The binder covered a largely helical face of a tetratricopeptide repeat family protein from Rickettsia bellii. Its helices lay across a mostly hydrophobic patch with polar edges, and its N-terminal loop reached farther along the surface. All structures and effects on binding were computed, and none was tested experimentally.

Target sequence: MFQELYPSNHSYIAALLNSIGLSYKDLGNPAKALIYYKGALEIYQTLYQDNPLHIVSMLNTFNSIGAAYYKLGNTSEGLKYLKYVLEMYKALYQNNNPYIASALNNVGEAYKGLANISKGLEYLEEALNMNQKLYKCNHSSIAGSLDNVSLAYEKLKDTNKSIELCKQAYLMCRSQDLILQTL

Starting binder, a 68-residue minibinder: RRRRSFDDDGDDRERQIRRFLNMTVEELEALLKFIESMKDSASPEMKPLLEPAIEFLKFIIPIVIAKQ

Modelled complex:
Amino acid sequence: MFQELYPSNHSYIAALLNSIGLSYKDLGNPAKALIYYKGALEIYQTLYQDNPLHIVSMLNTFNSIGAAYYKLGNTSEGLKYLKYVLEMYKALYQNNNPYIASALNNVGEAYKGLANISKGLEYLEEALNMNQKLYKCNHSSIAGSLDNVSLAYEKLKDTNKSIELCKQAYLMCRSQDLILQTL
Amino acid sequence: RRRRSFDDDGDDRERQIRRFLNMTVEELEALLKFIESMKDSASPEMKPLLEPAIEFLKFIIPIVIAKQ
């Protein structure tokens, strides 16, 4: 768990620019979102140079930029940002970690978007394996990874594998909901 | 069926807005003064991005005052 950072004027401004970018993304304008995310990244990179505890905020912005490029159809550029996030989290965490699993999913989805389904599947299956180790039982993150892998197999025309994984994801979400309702 | 790709987090935006609403008027006014100064020296690419941020702070300050 990272120690909480003390807010500074620059960190508040970067967070505000990022939030404006999120608003443009939600309005369906990834081009404007990207501009605001890059503004936020400029500030976070300066903050990170002075204090390495800004790493998580900086990497979250890298993710947002990668996603915006993906939405714009420039997935090869987005992949550069998403792979950097994955590499940085792997350097920070030597073991299974939710940040690594999320970064693996994002890289895998970017490769799938570039029609490199086999490479995408490698990353998506690694994310599934990591989520299974992290949670050990029914969990929405495992179901999400199962969905991602299922869609990759569908693109490879392995319909039987895709259906089996989709079924596992559905049953996992249903079981989790029943457990939560009982509590 | 919901697909699980790319971080999409409206909760992060709501958390950030609540963070600003929990700041004191003095802190918000100092931040507003700071960002206005930053805009004066900002690059041509950054200047137009700071305007909506300034407008947000000007919008928030009366709300925080009224909550006291």
């Amino acid at each position: 768990m990272f120690q909480e950072l003390y807010p500074s004027n620059h960190s508040y401004i970067a967070a505000l620019l990022n939030s404006i970018g999120l608003s443009y993304k939600d309005l369906g304008n990834p081009a404007k979102a990207l501009i605001y995310y890059k503004g936020a990244l400029e500030i976070y990179q300066t903050l990170y140079q002075d204090n390495p505890l800004h790493i998580v905020s900086m990497l979250n912005t890298f993710n947002s930029i990668g996603a915006a490029y993906y939405k714009l159809g420039n997935t090869s550029e987005g992949l550069k940002y998403l792979k950097y996030v994955l590499e940085m989290y792997k350097a920070l965490y030597q073991n299974n970690n939710p940040y690594i699993a999320s970064a693996l999913n994002n890289v895998g989805e970017a490769y799938k978007g570039l029609a490199n389904i086999s490479k995408g599947l490698e990353y998506l299956e690694e994310a599934l394996n990591m989520n299974q180790k992290l949670y050990k039982c029914n969990h929405s993150s495992i179901a999400g990874s199962l969905d991602n892998v299922s869609l990759a197999y569908e693109k490879l025309k392995d319909t039987n594998k895709s259906i089996e994984l989709c079924k596992q994801a559905y049953l996992m979400c249903r079981s989790q909901d029943l457990i939560l309702q009982t509590l | 069926r919901r697909r699980r790709s790319f971080d999409d987090d409206g909760d992060d935006r709501e958390r950030q807005i609540r963070r600003f609403l929990n700041m004191t008027v003095e802190e918000l006014e100092a931040l507003l003064k700071f960002i206005e100064s930053m805009k004066d020296s900002a690059s041509p690419e950054m200047k137009p991005l700071l305007e909506p941020a300034i407008e947000f702070l000007k919008f928030i300050i009366p709300i925080v005052i009224a909550k006291q």

The patch centred on target Tyr12, Ile13 and Leu16. Each variant changed the template, meaning the best binder so far.

## Variant 1

Entry for Leu49Met; relative to the template, predicted binding deteriorated. The longer side chain in helix 3 kept target Ile35 and Tyr36 and reached Gly39, but binder Met46 lost target Glu42, and binder Phe6 lost a backbone hydrogen bond to target Asn106. Branched leucine may have seated the helix better.

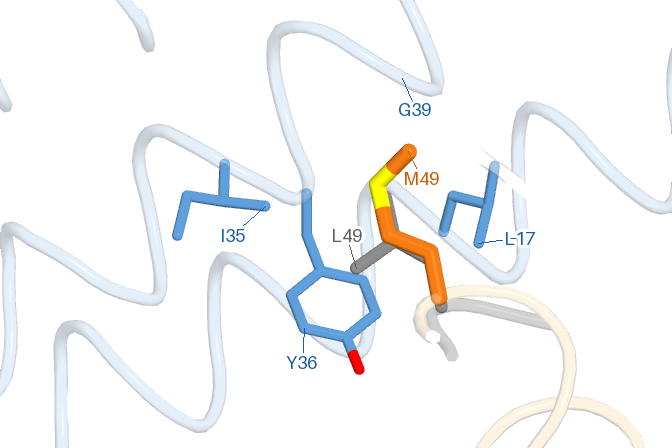
Leu49Met beside target Leu17, Ile35, Tyr36 and Gly39, with the old side chain gray, the new orange and the target blue. Each close-up shows one of several predicted models, with close polar atoms joined by dashes; a bond that most other predictions lack is treated as absent in the text.

## Variant 2

It would seem that Ser5Leu, Arg13His, Phe34Ala and Pro52Ala left predicted affinity about where it was. Binder His13 traded a salt bridge with target Asp26 for a hydrogen bond to Ser23, while binder Ala34 gave up target His10 and Ile13. New packing by binder Leu5 on target Glu109 and binder Ala52 on target Tyr36 may have compensated.

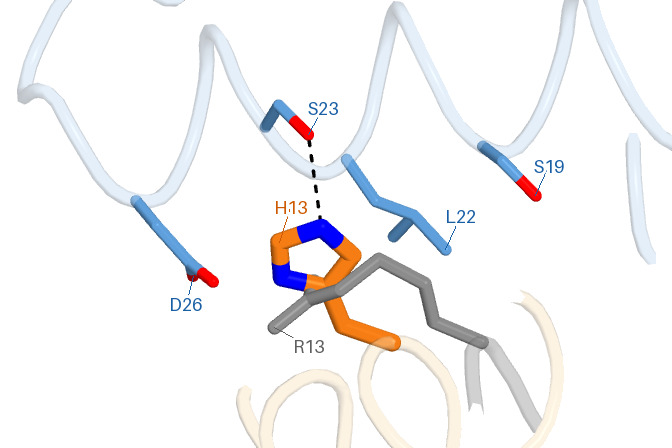
Arg13His with target Ser19, Leu22, Ser23 and Asp26.

## Variant 3

Modelled engagement of the target by the Arg4Asp, Phe34Ala variant waned. In the loop, position 4 lost target Ser140, Gly144 and a backbone hydrogen bond to Asn148. In helix 2, Ala34 retained only target Asn9, and the binder shifted. Neither change could be blamed alone.

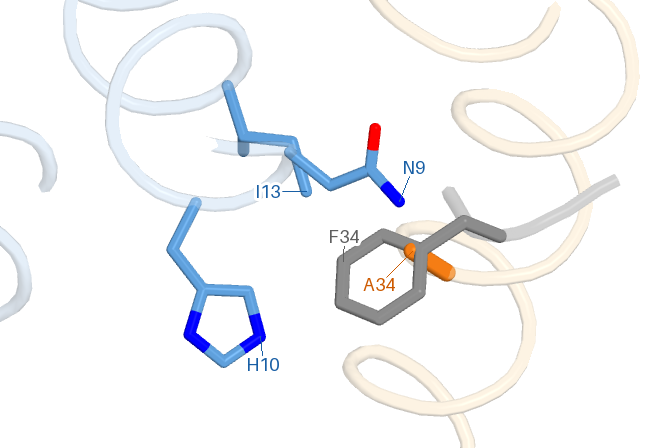
Phe34Ala with target Asn9, His10 and Ile13.

## Variant 4

Relative to the template, Arg2Phe, Arg3Met, Arg19Ser and Leu31Tyr greatly weakened the predicted association. The model could no longer place the binder reliably. Binder Leu31 had fitted against target Asn9 and Tyr12, where tyrosine might have been too bulky, though the arginine replacements could also have mattered.

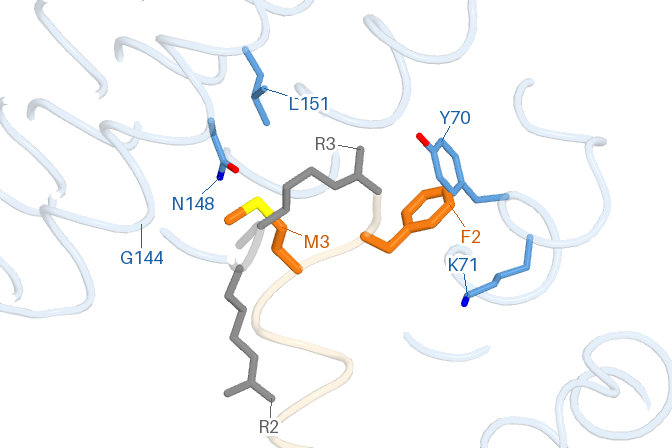
Arg3Met and Arg2Phe, overlaid on the earlier pose, with target Tyr70, Lys71, Gly144, Asn148 and Leu151.

## Variant 5

Predicted binding under Arg1Val, Arg4His, Arg19Val and Met38Trp was roughly preserved. Binder Trp38 added target His10 to methionine's contacts with Ile13 and Ile43, and binder Val19 still met target Tyr12. The loop lost its hold on target Asp147, Asn148 and Asn106, so gains and losses may have cancelled.

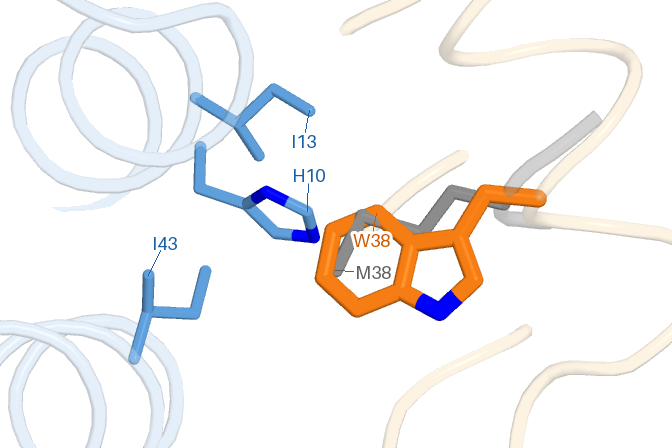
Met38Trp with target His10, Ile13 and Ile43.

## Variant 6

With Met23Ala, predicted binding went down sharply, leaving no dependable pose. Methionine, in the loop after helix 1, had rested on target Tyr12. Alanine was probably too short to cover that ring, and may also have supported the binder's own fold less well.

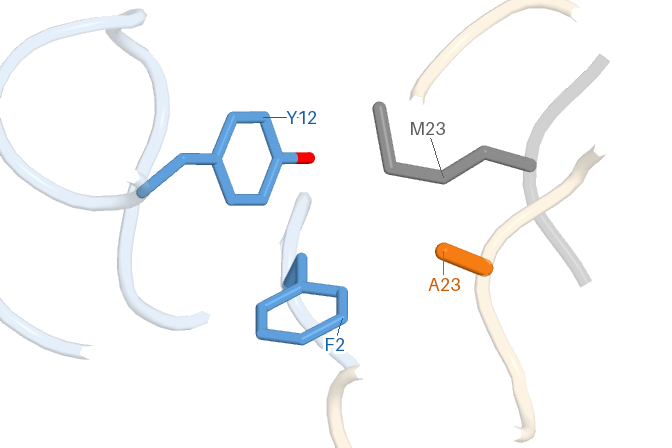
Met23Ala with target Phe2 and Tyr12.

## Variant 7

Entry for Arg4Lys, Leu31Glu, Ala53Gly and Phe56Tyr; predicted binding deteriorated severely, and the placement became uncertain. Binder Glu31 brought charge to a site against target Tyr12. Binder positions 53 and 56 had both covered target Leu16, and glycine could have loosened their helix. The contributions were inseparable.

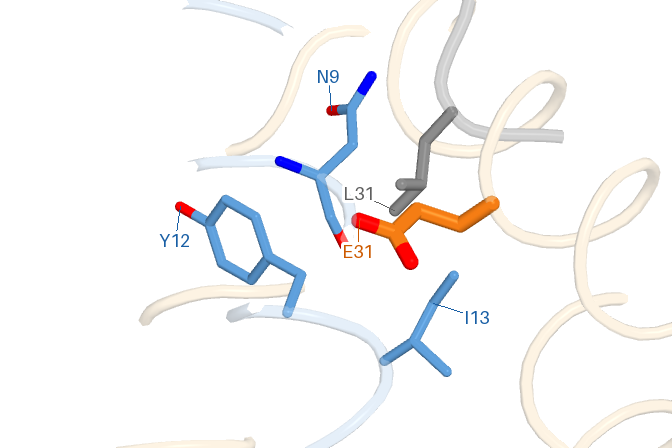
Leu31Glu with target Asn9, Tyr12 and Ile13.

## Variant 8

It would seem that Ile35Thr left predicted affinity higher. The smaller, still branched side chain in helix 2 kept its contact with target Ile13, while binder Leu57 lost target Leu16. These contacts did not explain the gain. Thr35 entered the template.

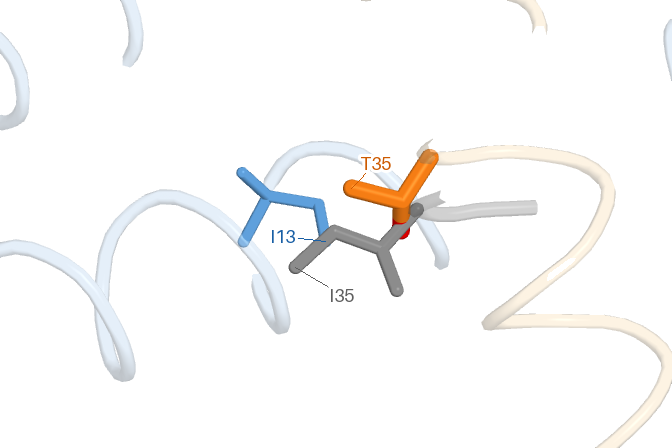
Ile35Thr with target Ile13.

## Variant 9

Modelled engagement by the Met38Glu, Leu49Ala variant waned drastically, with no reliable complex. Binder Met38 had lain against target His10 and Ile43, and binder Leu49 against target Ile35 and Tyr36. Charging one hydrophobic contact while shortening the other plausibly undermined both.

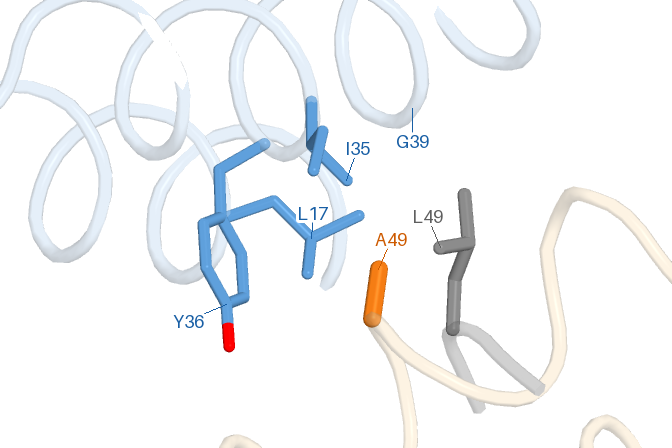
Leu49Ala with target Leu17, Ile35, Tyr36 and Gly39.

## Variant 10

Relative to the template, Ser5Pro and Gln16Ile strengthened the predicted association. Both original residues had only grazed the target. Binder Pro5 now lay against target Tyr70, perhaps stiffening the loop, and binder Ile16 in helix 1 settled onto target Ala15 and Ser19. Binder Asp9 also gained a salt bridge with target Lys25. Both changes were kept, with the credit undivided.

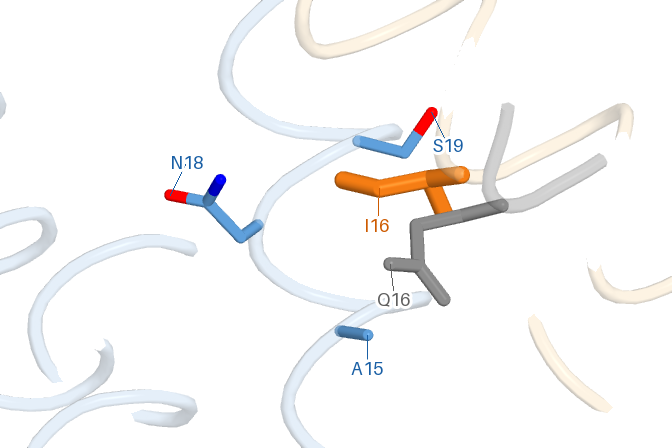
Gln16Ile with target Ala15, Asn18 and Ser19.

## Variant 11

Predicted binding under Ala53Gln was badly impaired, and no trustworthy pose remained. Alanine in helix 3 had sat directly against target Leu16. A longer, polar side chain probably found neither room nor hydrogen-bonding partners there.

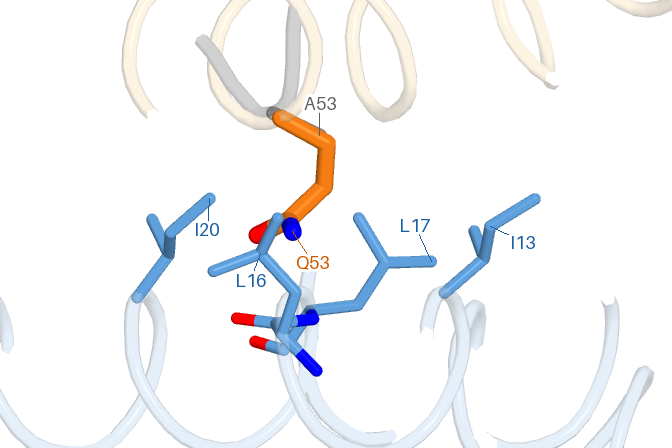
Ala53Gln, overlaid on the earlier pose, with target Ile13, Leu16, Leu17 and Ile20.

## Variant 12

With Arg19Gly, Met38Trp, Pro52Ala and Phe56Leu, predicted binding went up. Binder Leu56 reached target Ile20 as well as Leu16, and binder Leu49 gained target Leu17. Trp38 and Ala52 kept their predecessors' partners, while position 19 remained marginal. Removing proline may have regularised helix 3, but no change was isolated. All four joined the template.

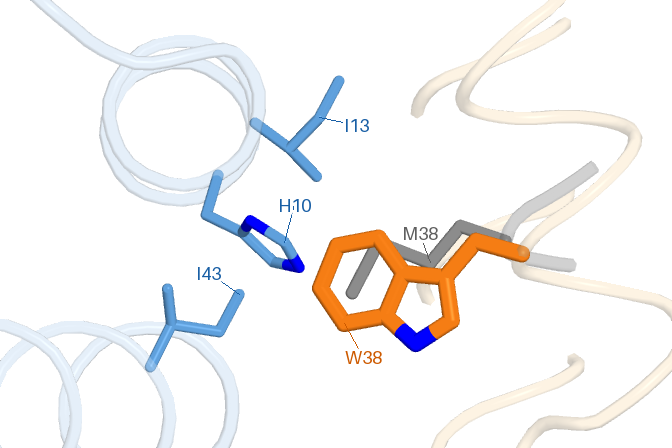
Met38Trp with target His10, Ile13 and Ile43.

## Variant 13

Entry for Gly19Phe; relative to the template, predicted binding persisted essentially unchanged. The ring met target Phe2 and Tyr12, and binder Asp12 gained a hydrogen bond to the backbone of target Met1. Extra contact at this edge apparently added little, and glycine stayed.

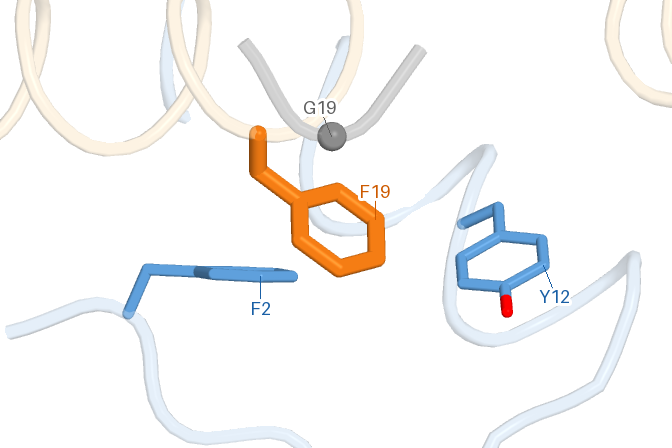
Gly19Phe with target Phe2 and Tyr12.

## Variant 14

It would seem that Asp12Lys, Ile16Leu, Gly19Ala and Leu50Ile left predicted affinity far lower, without a credible pose. Of the replaced residues, only Ile16 had made firm contact, with target Ala15 and Ser19. Charge reversal or altered helix packing might have contributed, but the contacts identified no cause.

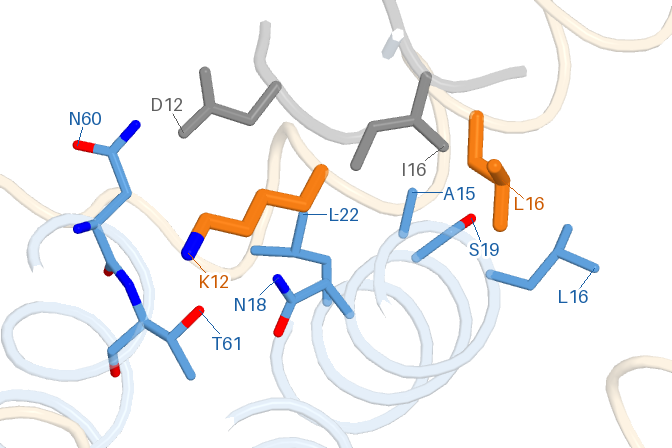
Ile16Leu and Asp12Lys, overlaid on the earlier pose, with target Ala15, Leu16, Asn18, Ser19 and Leu22.

## Variant 15

Modelled engagement by the Phe34Ala, Leu57Ala variant waned steeply. Binder Ala34 lost target His10, binder Ala57 scarcely reached target Leu16, and binder Leu49 slipped off target Leu17. Since variant 2 had tolerated Phe34Ala, the cost probably came from shortening Leu57 or from the combination.

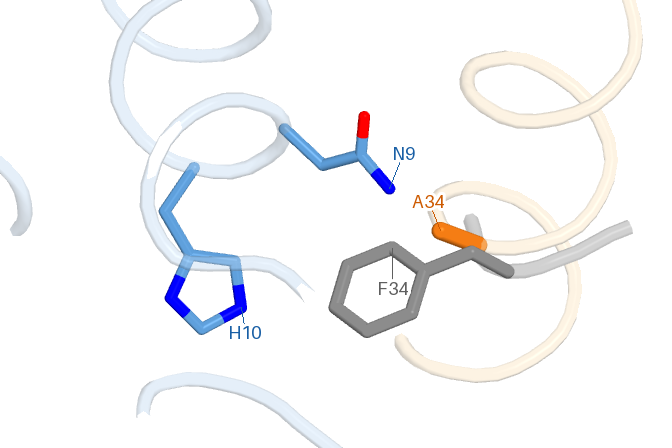
Phe34Ala with target Asn9 and His10.

## Variant 16

Relative to the template, Arg13His, Ile16Leu, Leu49Ile and Ala53Glu greatly weakened the predicted association, leaving the pose unresolved. Histidine could hardly replace binder Arg13's salt bridge to target Asp26, though it had been tolerated earlier. Glutamate against target Leu16 was the likelier cause, given Ala53Gln.

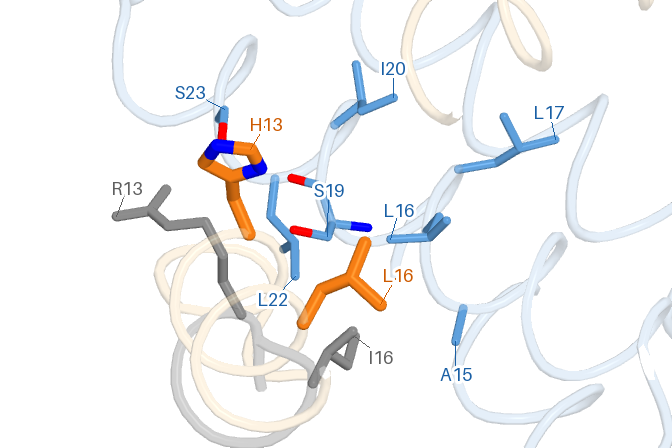
Arg13His and Ile16Leu, overlaid on the earlier pose, with target Ala15, Leu16, Ser19, Leu22 and Ser23.

## Variant 17

Predicted binding under Ile16Leu and Phe20Ile was about preserved. Binder Leu16 kept target Ser19 and exchanged Ala15 for Asn18, while binder Ile20 covered target Tyr12 and Leu16 as phenylalanine had. Leucine alone was therefore unlikely to explain variants 14 and 16. The template stood.

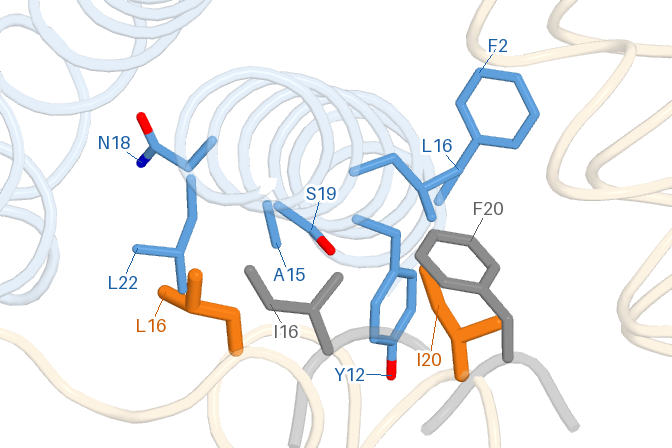
Ile16Leu and Phe20Ile with target Tyr12, Ala15, Leu16, Asn18 and Ser19.

## Variant 18

With Arg15Ala and Ile16Ser, predicted binding went down. Position 15 had no stable target contact either way. Binder Ser16 hydrogen-bonded to target Ser19 but gave up isoleucine's packing, and binder Arg13 lost packing against target Ser19 and Ser23. The polar bond seemed a poor substitute for nonpolar bulk.

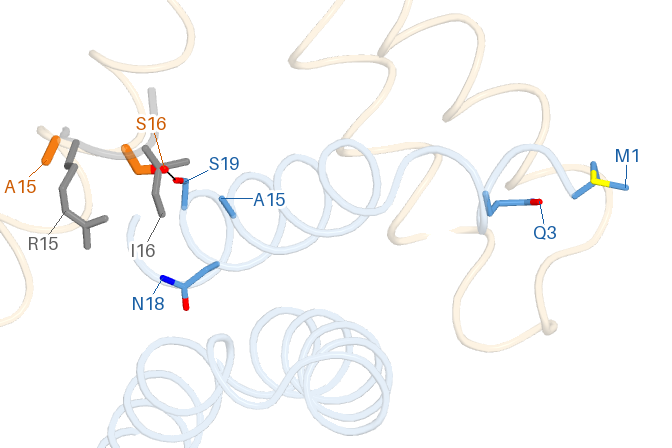
Ile16Ser and Arg15Ala with target Ala15, Asn18 and Ser19.

## The best design and what the target favored

Variant 12 was the best design, with a confidently modelled interface and far better predicted binding than the start. It carried Ser5Pro, Gln16Ile, Arg19Gly, Ile35Thr, Met38Trp, Pro52Ala and Phe56Leu.

Final binder: RRRRPFDDDGDDRERIIRGFLNMTVEELEALLKFTESWKDSASPEMKPLLEAAIELLKFIIPIVIAKQ

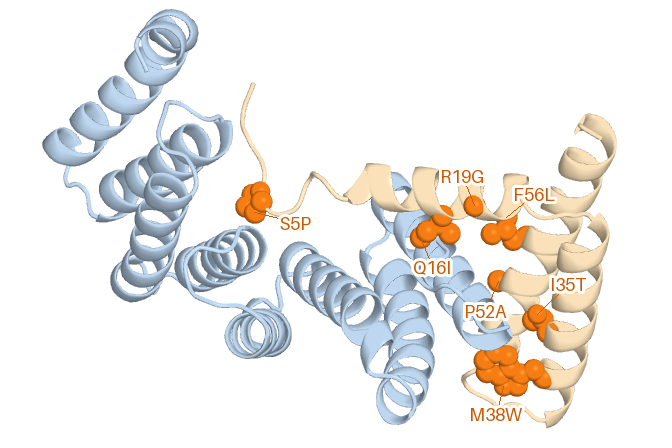
The final complex, with the target pale blue, the binder pale orange and the changed side chains as orange spheres.

The predictions favored close, mostly nonpolar coverage of the central patch. Target Tyr12 was covered by binder Met23, Leu31 and a hydrophobic residue at 20. Target Leu16 suited a small alanine at binder position 53, flanked by leucines at 56 and 57. Binder Leu49 fitted target Leu17, Ile35 and Tyr36, while threonine at 35 and methionine or tryptophan at 38 suited target Ile13. Position 16 favored isoleucine or leucine against target Ser19.

Farther out, binder Pro5 and Phe6 rested on target Tyr70, and binder Asp7, Asp9 and Arg13 paired with target Lys71, Lys25 and Asp26, respectively, though those salt bridges were not tested singly. Position 19 tolerated very different sizes.

The predictions argued most directly against alanine at 23, glutamine at 53 and methionine at 49. Combined changes also cautioned against charge at 31, 38 or 53, serine at 16, and shortening Phe34 and Leu57 together.